Client: The target is a response regulator from Aggregatilinea, possibly just one domain of it: MPKILVVEDDGDLLYLYGTVLTRRGYGIEPVKRSADALLHLTNEPFDLIILDIGMPDISGLRILEFTHGDARLKQIPVIVVSANEQNASSARAWGVQHFFVKPVKMQDLVTLVDRLLQSSGGETGQT

The starting minibinder is: SRLERVKELASALTDVILDFQEAGGRSRKVIERFVNLHRNNSGKYGVEMEVDEDILYGTVENSDLYSEVLSTMIRFLMLVNAKVRRMEEEARQ

This is the structural model for those sequences.
């Protein structure tokens, strides 16, 4: 079961991420603070990170710097979510290929997650 | 069974929330679906939450209400899912 680290300080949005992605069959580690995210990244494996880079106490860019500097962690794909579109260039500087501006259309996010984690042979709808 | 009905409510609420986001909060039909789910189920199963329907429908013409309405919908889903968990624990006894 693919496991996703979700870092989001808005508790209602974090709950929605967890509900929707669990319904899709993923394991979810929800965290509200960057320090907790760093702790989880050092202690357990993840297949995807969903990250709000505008968090109050440690910039989400510090999480990107941390993962980019670690040979194991830099292999994990990252989806960045931000209220500020101007953060896209900062995220791209750390190699992030997937950026959403809040408010996020959850169906678009789920479609991307499915593409990144559910390899060939999976079928998620009628064809 | 009662557990299956509460699980179906949770699934329907999740679907309505997703449709609300897809519509950018501007679909009166989607808001009506949430209102009906809330009216028909509030007070059942020990799940109760007051909502302001004028605020819910207000998102159609006032995008400033989007985040508040989204949070309201998610919080009702939270209550319903908490009930599902309690009923699942009771069924294991």
């Amino acid at each position: 079961m693919p496991k996703i680290l979700v870092v989001e300080d808005d508790g209602d949005l974090l709950y929605l991420y967890g509900t929707v992605l669990t319904r899709r069959g993923y394991g979810i580690e929800p965290v509200k603070r960057s320090a907790d995210a760093l702790l989880h990244l050092t202690n357990e494996p993840f297949d995807l990170i969903i990250l709000d880079i505008g968090m109050p106490d440690i910039s989400g860019l510090r999480i990107l710097e941390f993962t980019h500097g670690d040979a194991r962690l830099k292999q994990i794909p990252v989806i960045v979510v931000s209220a500020n579109e101007q953060n896209a260039s900062s995220a791209r500087a750390w190699g992030v290929q997937h950026f959403f501006v809040k408010p996020v259309k959850m169906q678009d996010l789920v479609t991307l997650v499915d593409r990144l984690l559910q390899s060939s042979g999976g079928e998620t709808g009628q064809t | 069974s009662r557990l299956e009905r509460v699980k179906e409510l949770a699934s329907a609420l999740t679907d309505v929330i997703l449709d609300f986001q897809e519509a950018g909060g501007r679909s009166r039909k989607v808001i009506e679906r949430f209102v009906n789910l809330h009216r028909n189920n509030s007070g059942k199963y020990g799940v109760e939450m007051e909502v302001d329907e004028d605020i819910l429908y207000g998102t159609v013409e006032n995008s400033d209400l989007y985040s508040e309405v989204l949070s309201t919908m998610i919080r009702f889903l939270m209550l319903v899912n908490a009930k599902v968990r309690r009923m699942e624990e009771e069924a294991r006894q």

Where do they meet?

Consultant: The target offers helical residues D12, L13, Y15, L16, T19, V20, R23, M106, Q107 and D108, plus loop residues P103, V104 and K105. The binder uses helices 1 and 4. All structures and binding effects here are computed from modelled interfaces, not measured.

Client: Would the binder mutation L18->M be expected to raise or lower binding?

Consultant: Raise it, most likely. Leucine in helix 1 lies against the target's V20 and M106. Methionine keeps both and adds Q107, probably through its longer, flexible reach. This candidate becomes the baseline.

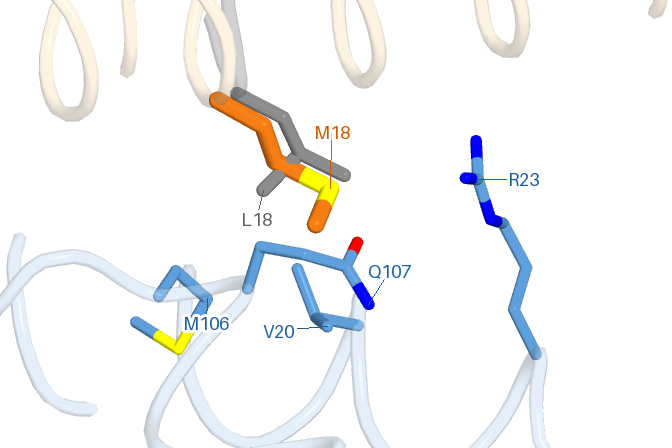
L18->M near target V20, R23, M106 and Q107, with the old side chain gray, the new orange and target residues blue. Here and below, any dashes link polar atoms that lie close in one sampled model; the text follows the consensus of the predictions, so the two can differ.

Client: Do R75->D and M78->F together strengthen or weaken the modelled complex?

Consultant: They weaken it greatly in the prediction, leaving no reliable pose. In helix 4, R75 forms a salt bridge with target D12, and M78 rests on target Y15. Aspartate could repel D12, but the bulkier phenylalanine may share the blame.

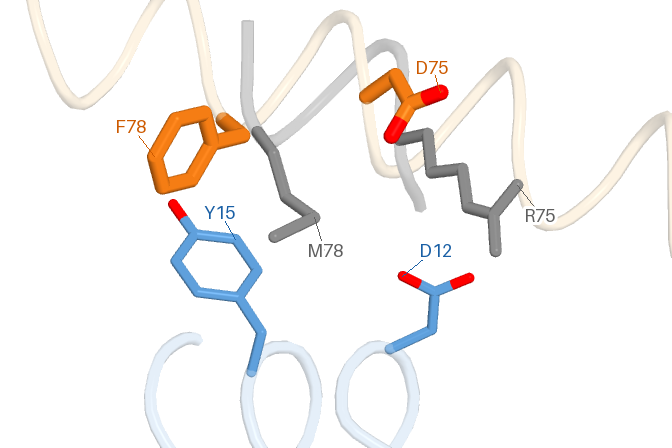
R75->D and M78->F with target D12 and Y15.

Client: Is the effect of Y66->W with R75->S on predicted affinity positive, negative or null?

Consultant: Negative, as modelled. The helix 4 ring at 66 trades target P103 for L13, and serine cannot replace arginine's bridge to D12. Binder S71 also loses its hydrogen bond to D12. New contacts from binder S11 and L70 apparently don't compensate.

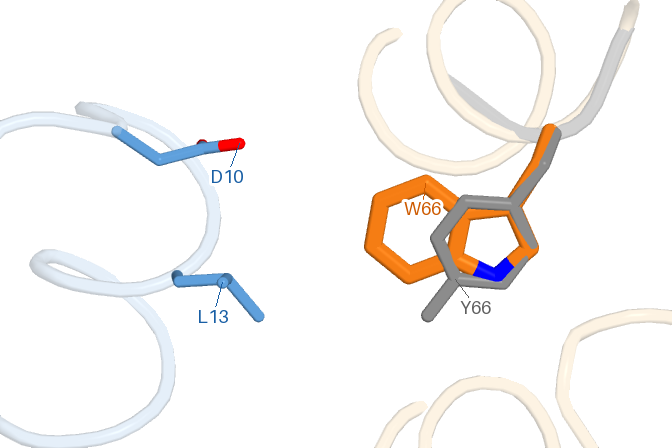
Y66->W near target D10 and L13, with the old binder laid onto the new pose.

Client: Is A23->S predicted to raise or lower binding?

Consultant: Lower it, most likely. Neither residue at this helix 1 position touches the target consistently, so contacts don't explain the loss.

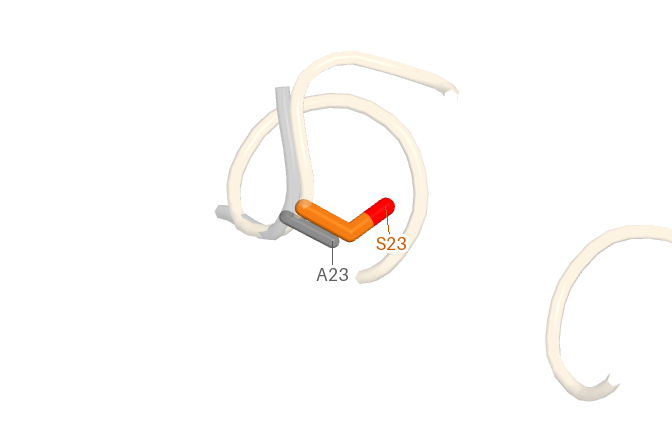
A23->S, with no target residue close enough to draw.

Client: What do I74->R and R75->Q do to the complex?

Consultant: They are predicted to weaken it severely, with no convincing placement. I74, in helix 4, nestles against target D12, Y15 and L16. Arginine brings charge to that largely hydrophobic patch while glutamine removes the charge pairing with D12. Either could hurt.

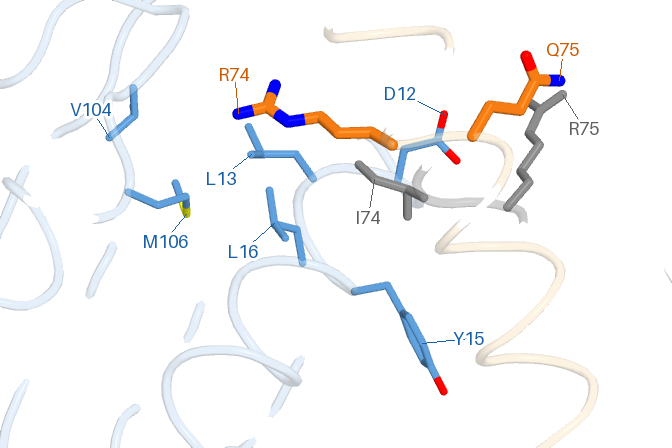
I74->R and R75->Q with target D12, L13, Y15, L16, V104 and M106.

Client: How does Y66->M affect predicted affinity?

Consultant: The computed effect is strongly negative. Tyrosine leans on target P103, whereas methionine finds no lasting partner, and binder R75 loses its bridge to D12. Tyrosine's ring seems particularly suited to that proline.

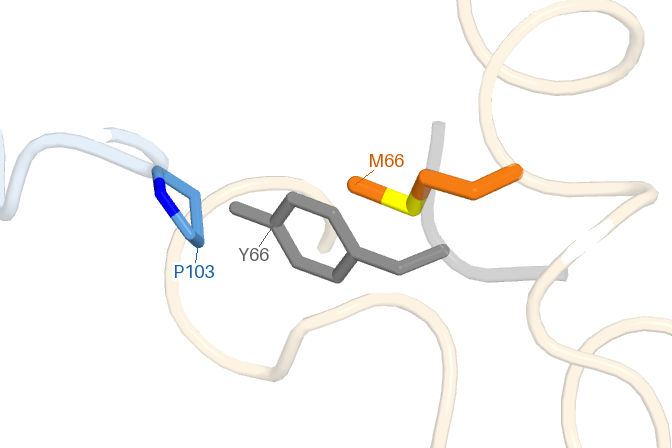
Y66->M beside target P103.

Client: Would I74->V with R85->Q be expected to raise or lower binding?

Consultant: Lower it sharply, by prediction. The shorter valine keeps target D12 and Y15 but misses L16, and glutamine gives up arginine's faint touch on Y15. Helix 1 gains contacts, but the R75 bridge disappears. Neither mutation can be singled out.

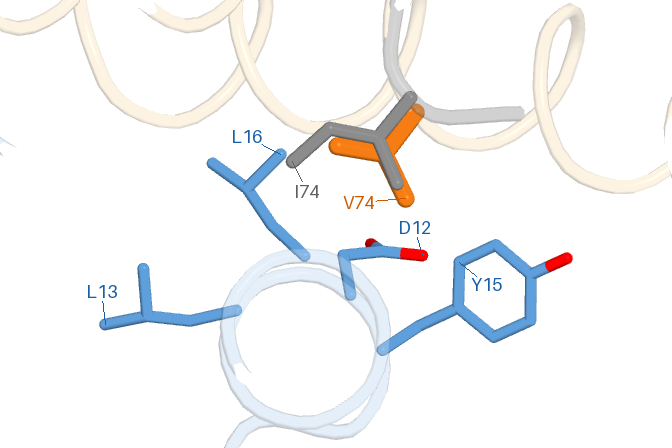
I74->V with target D12, L13, Y15 and L16.

Client: Is I74->V paired with Q21->G predicted to strengthen or weaken the complex?

Consultant: It weakens the modelled complex. Here valine retains all of isoleucine's partners, though perhaps less snugly. Q21, in helix 1, brushes target L13, L16, V104 and M106, while glycine only grazes K105 and may also loosen the helix.

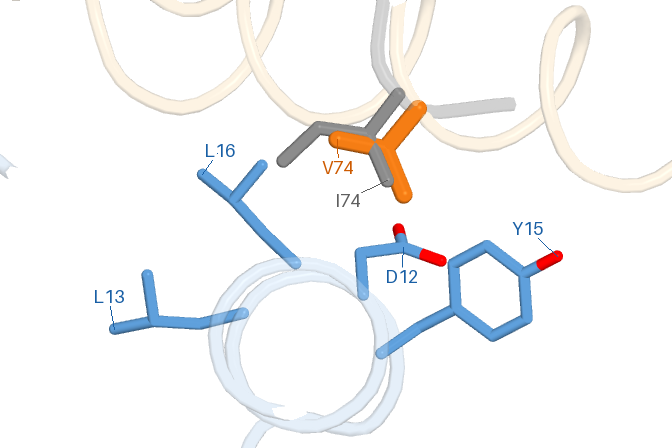
I74->V beside target D12, L13, Y15 and L16.

Client: Is M78->E positive, negative or null for modelled affinity?

Consultant: Roughly null, as computed. Glutamate lies on target Y15 as methionine does, presumably using its carbon stem. The R75 bridge goes, while binder S11, Q21 and L70 gain contacts, so that bridge looks dispensable here. The baseline keeps M78.

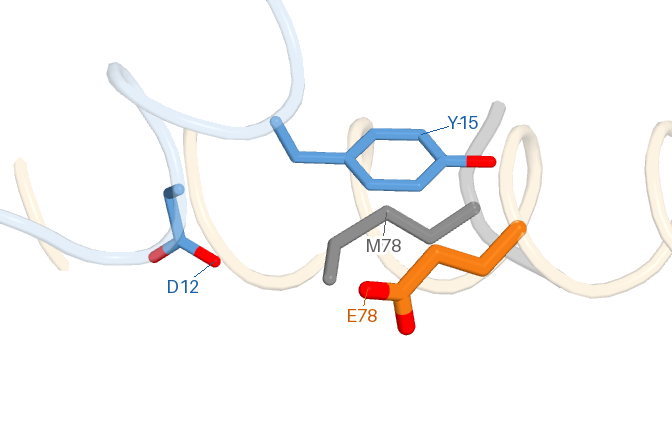
M78->E with target D12 and Y15.

Client: Which way would Q21->R and E22->R be expected to move binding?

Consultant: Far down, most likely, with no dependable pose. Binder E22 touches target K105 but sits near the like-charged D108. Arginine could ease that repulsion, yet adding positive charges beside K105 may create another, and position 21 may lack room.

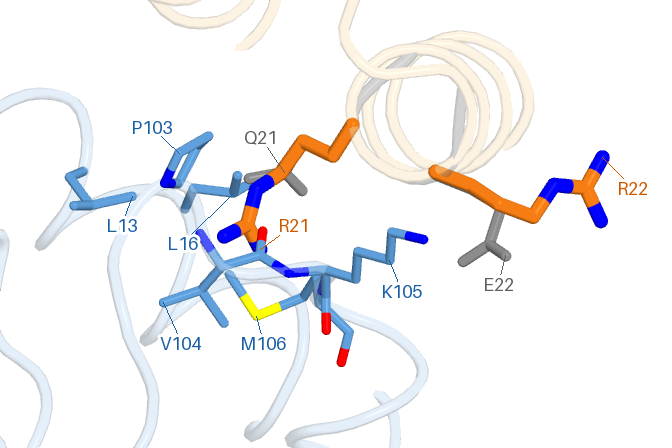
Q21->R and E22->R laid onto the earlier pose, with target L13, L16 and P103 through M106.

Client: Does S71->D strengthen or weaken the modelled complex?

Consultant: It is expected to weaken it drastically, and no credible pose emerges. This helix 4 serine hydrogen-bonds to target D12. Aspartate replaces a donor with a negative charge facing another, a plausible cause.

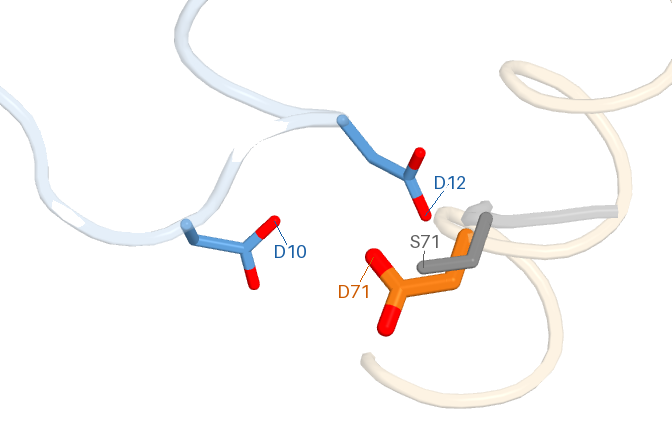
S71->D near target D10 and D12.

Client: What is the computed effect of Q21->M with Y66->P on affinity?

Consultant: Strongly negative in the prediction, without a settled pose. Methionine removes the polar tip of Q21, while proline removes the ring against target P103 and may distort helix 4. Their shares can't be separated.

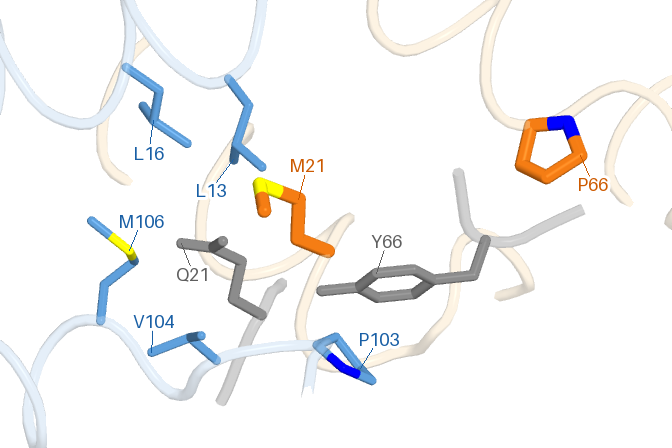
Q21->M and Y66->P with target L13, L16, P103, V104 and M106.

Client: Is I74->G predicted to raise or lower binding?

Consultant: Lower it greatly, most likely, as the binder has no trustworthy placement. Glycine leaves nothing to fill the space against target D12, Y15 and L16. This lone mutation suggests that isoleucine's hydrophobic bulk anchors the interface.

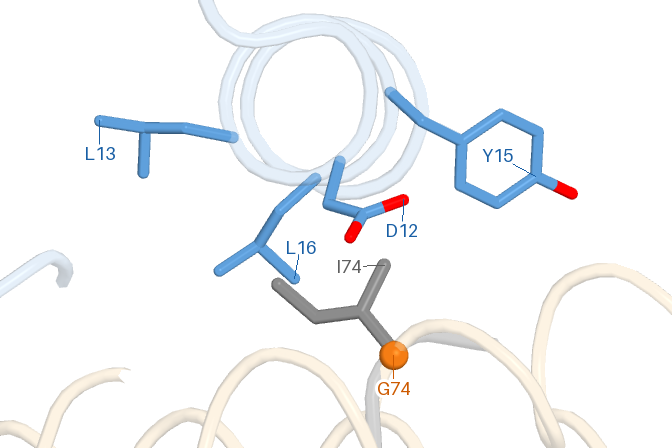
I74->G laid onto the earlier pose, with target D12, L13, Y15 and L16.

Client: Is T14->L expected to strengthen or weaken the complex?

Consultant: It strengthens the predicted complex. Threonine in helix 1 contacts target R23, and leucine reaches V20 as well. A larger nonpolar side chain probably covers the valine and the arginine's stem better. L14 joins M18 in the baseline.

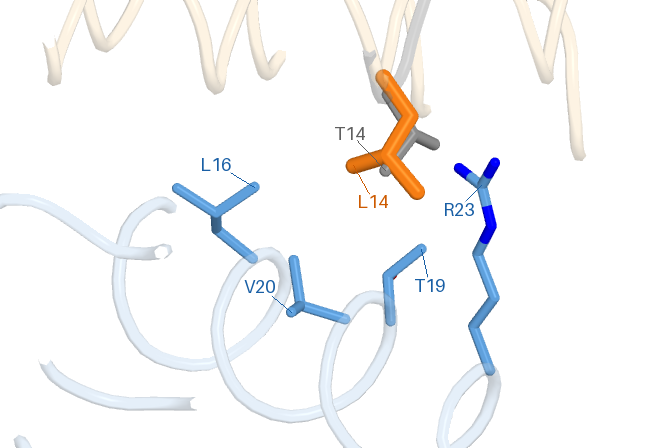
T14->L with target L16, T19, V20 and R23.

Client: Are G24->D and R28->E together positive, negative or null?

Consultant: Positive for predicted affinity. Loop residue G24 has no stable partner, but aspartate forms a salt bridge with target K105. Binder Q21 gains contact with K105 and a hydrogen bond to the M106 backbone, while S71 packs less against D12. Position 28, in helix 2, makes no lasting contact either way. The new bridge is the likelier cause, though it isn't isolated. Both mutations enter the baseline.

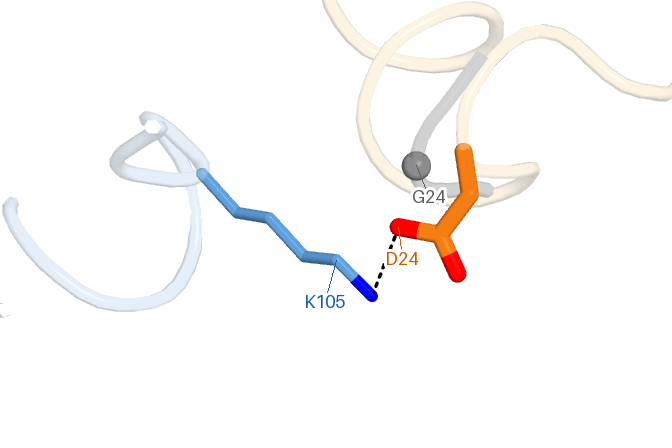
G24->D beside target K105.

Client: Would L70->W with L77->K be expected to raise or lower binding?

Consultant: Lower it steeply, as modelled, with no reliable pose. In helix 4, L70 skims target L13 and L77 lies on Y15. Tryptophan may crowd the interface, and lysine may be a poor substitute for leucine's nonpolar surface.

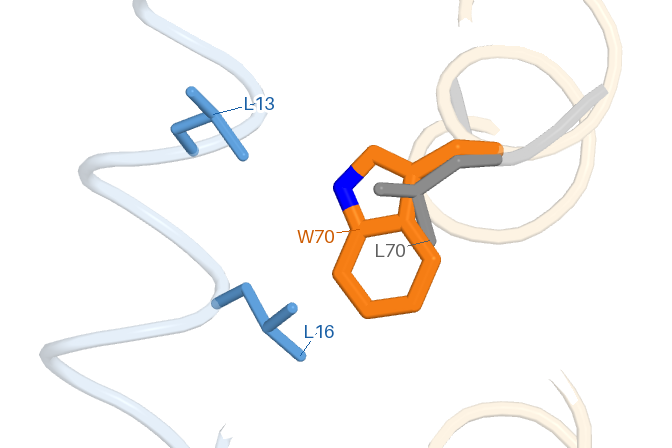
L70->W laid onto the earlier pose, with target L13 and L16.

Client: Does Q21->A strengthen or weaken the predicted complex?

Consultant: It weakens it greatly in the model, and the pose becomes uncertain. In this baseline, Q21 hydrogen-bonds to the backbone of target V104 and M106 and rests against K105. Alanine lacks both the reach and the amide, which probably explains the loss.

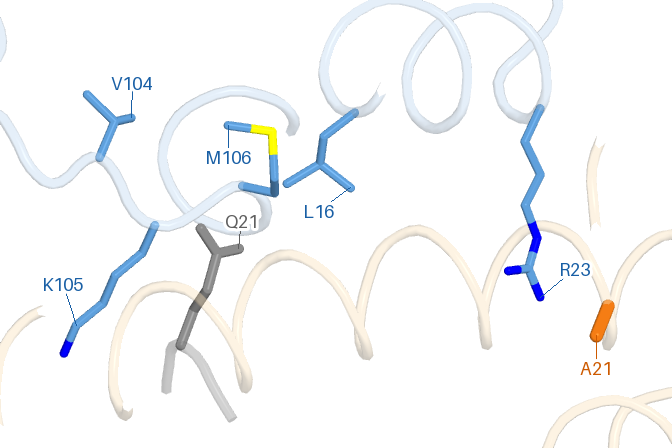
Q21->A laid onto the earlier pose, with target L16, R23, V104, K105 and M106.

Client: Which candidate is best overall?

Consultant: The one carrying L18->M, T14->L, G24->D and R28->E. It has a confidently modelled interface and is predicted to bind far better than the start: SRLERVKELASALLDVIMDFQEADGRSEKVIERFVNLHRNNSGKYGVEMEVDEDILYGTVENSDLYSEVLSTMIRFLMLVNAKVRRMEEEARQ

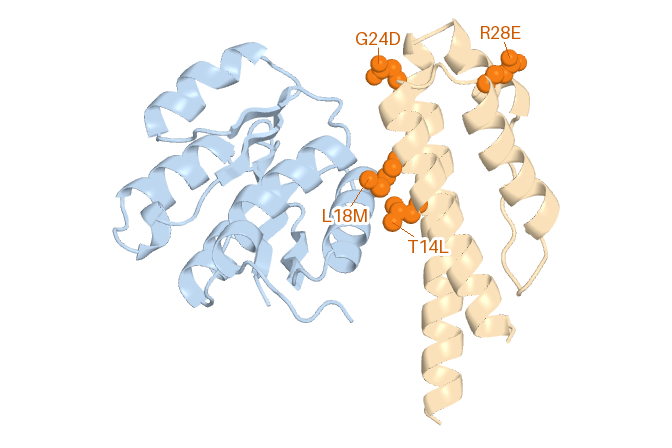
The final complex, with the target pale blue, the binder pale orange and side chains that differ from the start as orange spheres.

Client: So what does this target want from a binder?

Consultant: The predictions favor hydrophobic side chains along helix 1: L14 against target T19 and R23 in the final model, I17 against L16, and M18 against M106 and Q107. Polar partners flank them, with binder D15 bridging to target R23, Q21 bonding to the V104 and M106 backbone, and D24 bridging to K105.

On helix 4, they favor tyrosine at 66 against target P103, a small hydrogen-bond donor at 71 for D12, and isoleucine at 74 against D12 and L16. Binder L77, M78 and N81 attend to target Y15, and position 78 also tolerates glutamate.

They argue against an acid at 71, shrinking 74, or giving up the ring at 66 or the amide at 21. Replacing R75 is suspect too, but less clearly, since it never changes alone and its salt bridge is absent from the final model.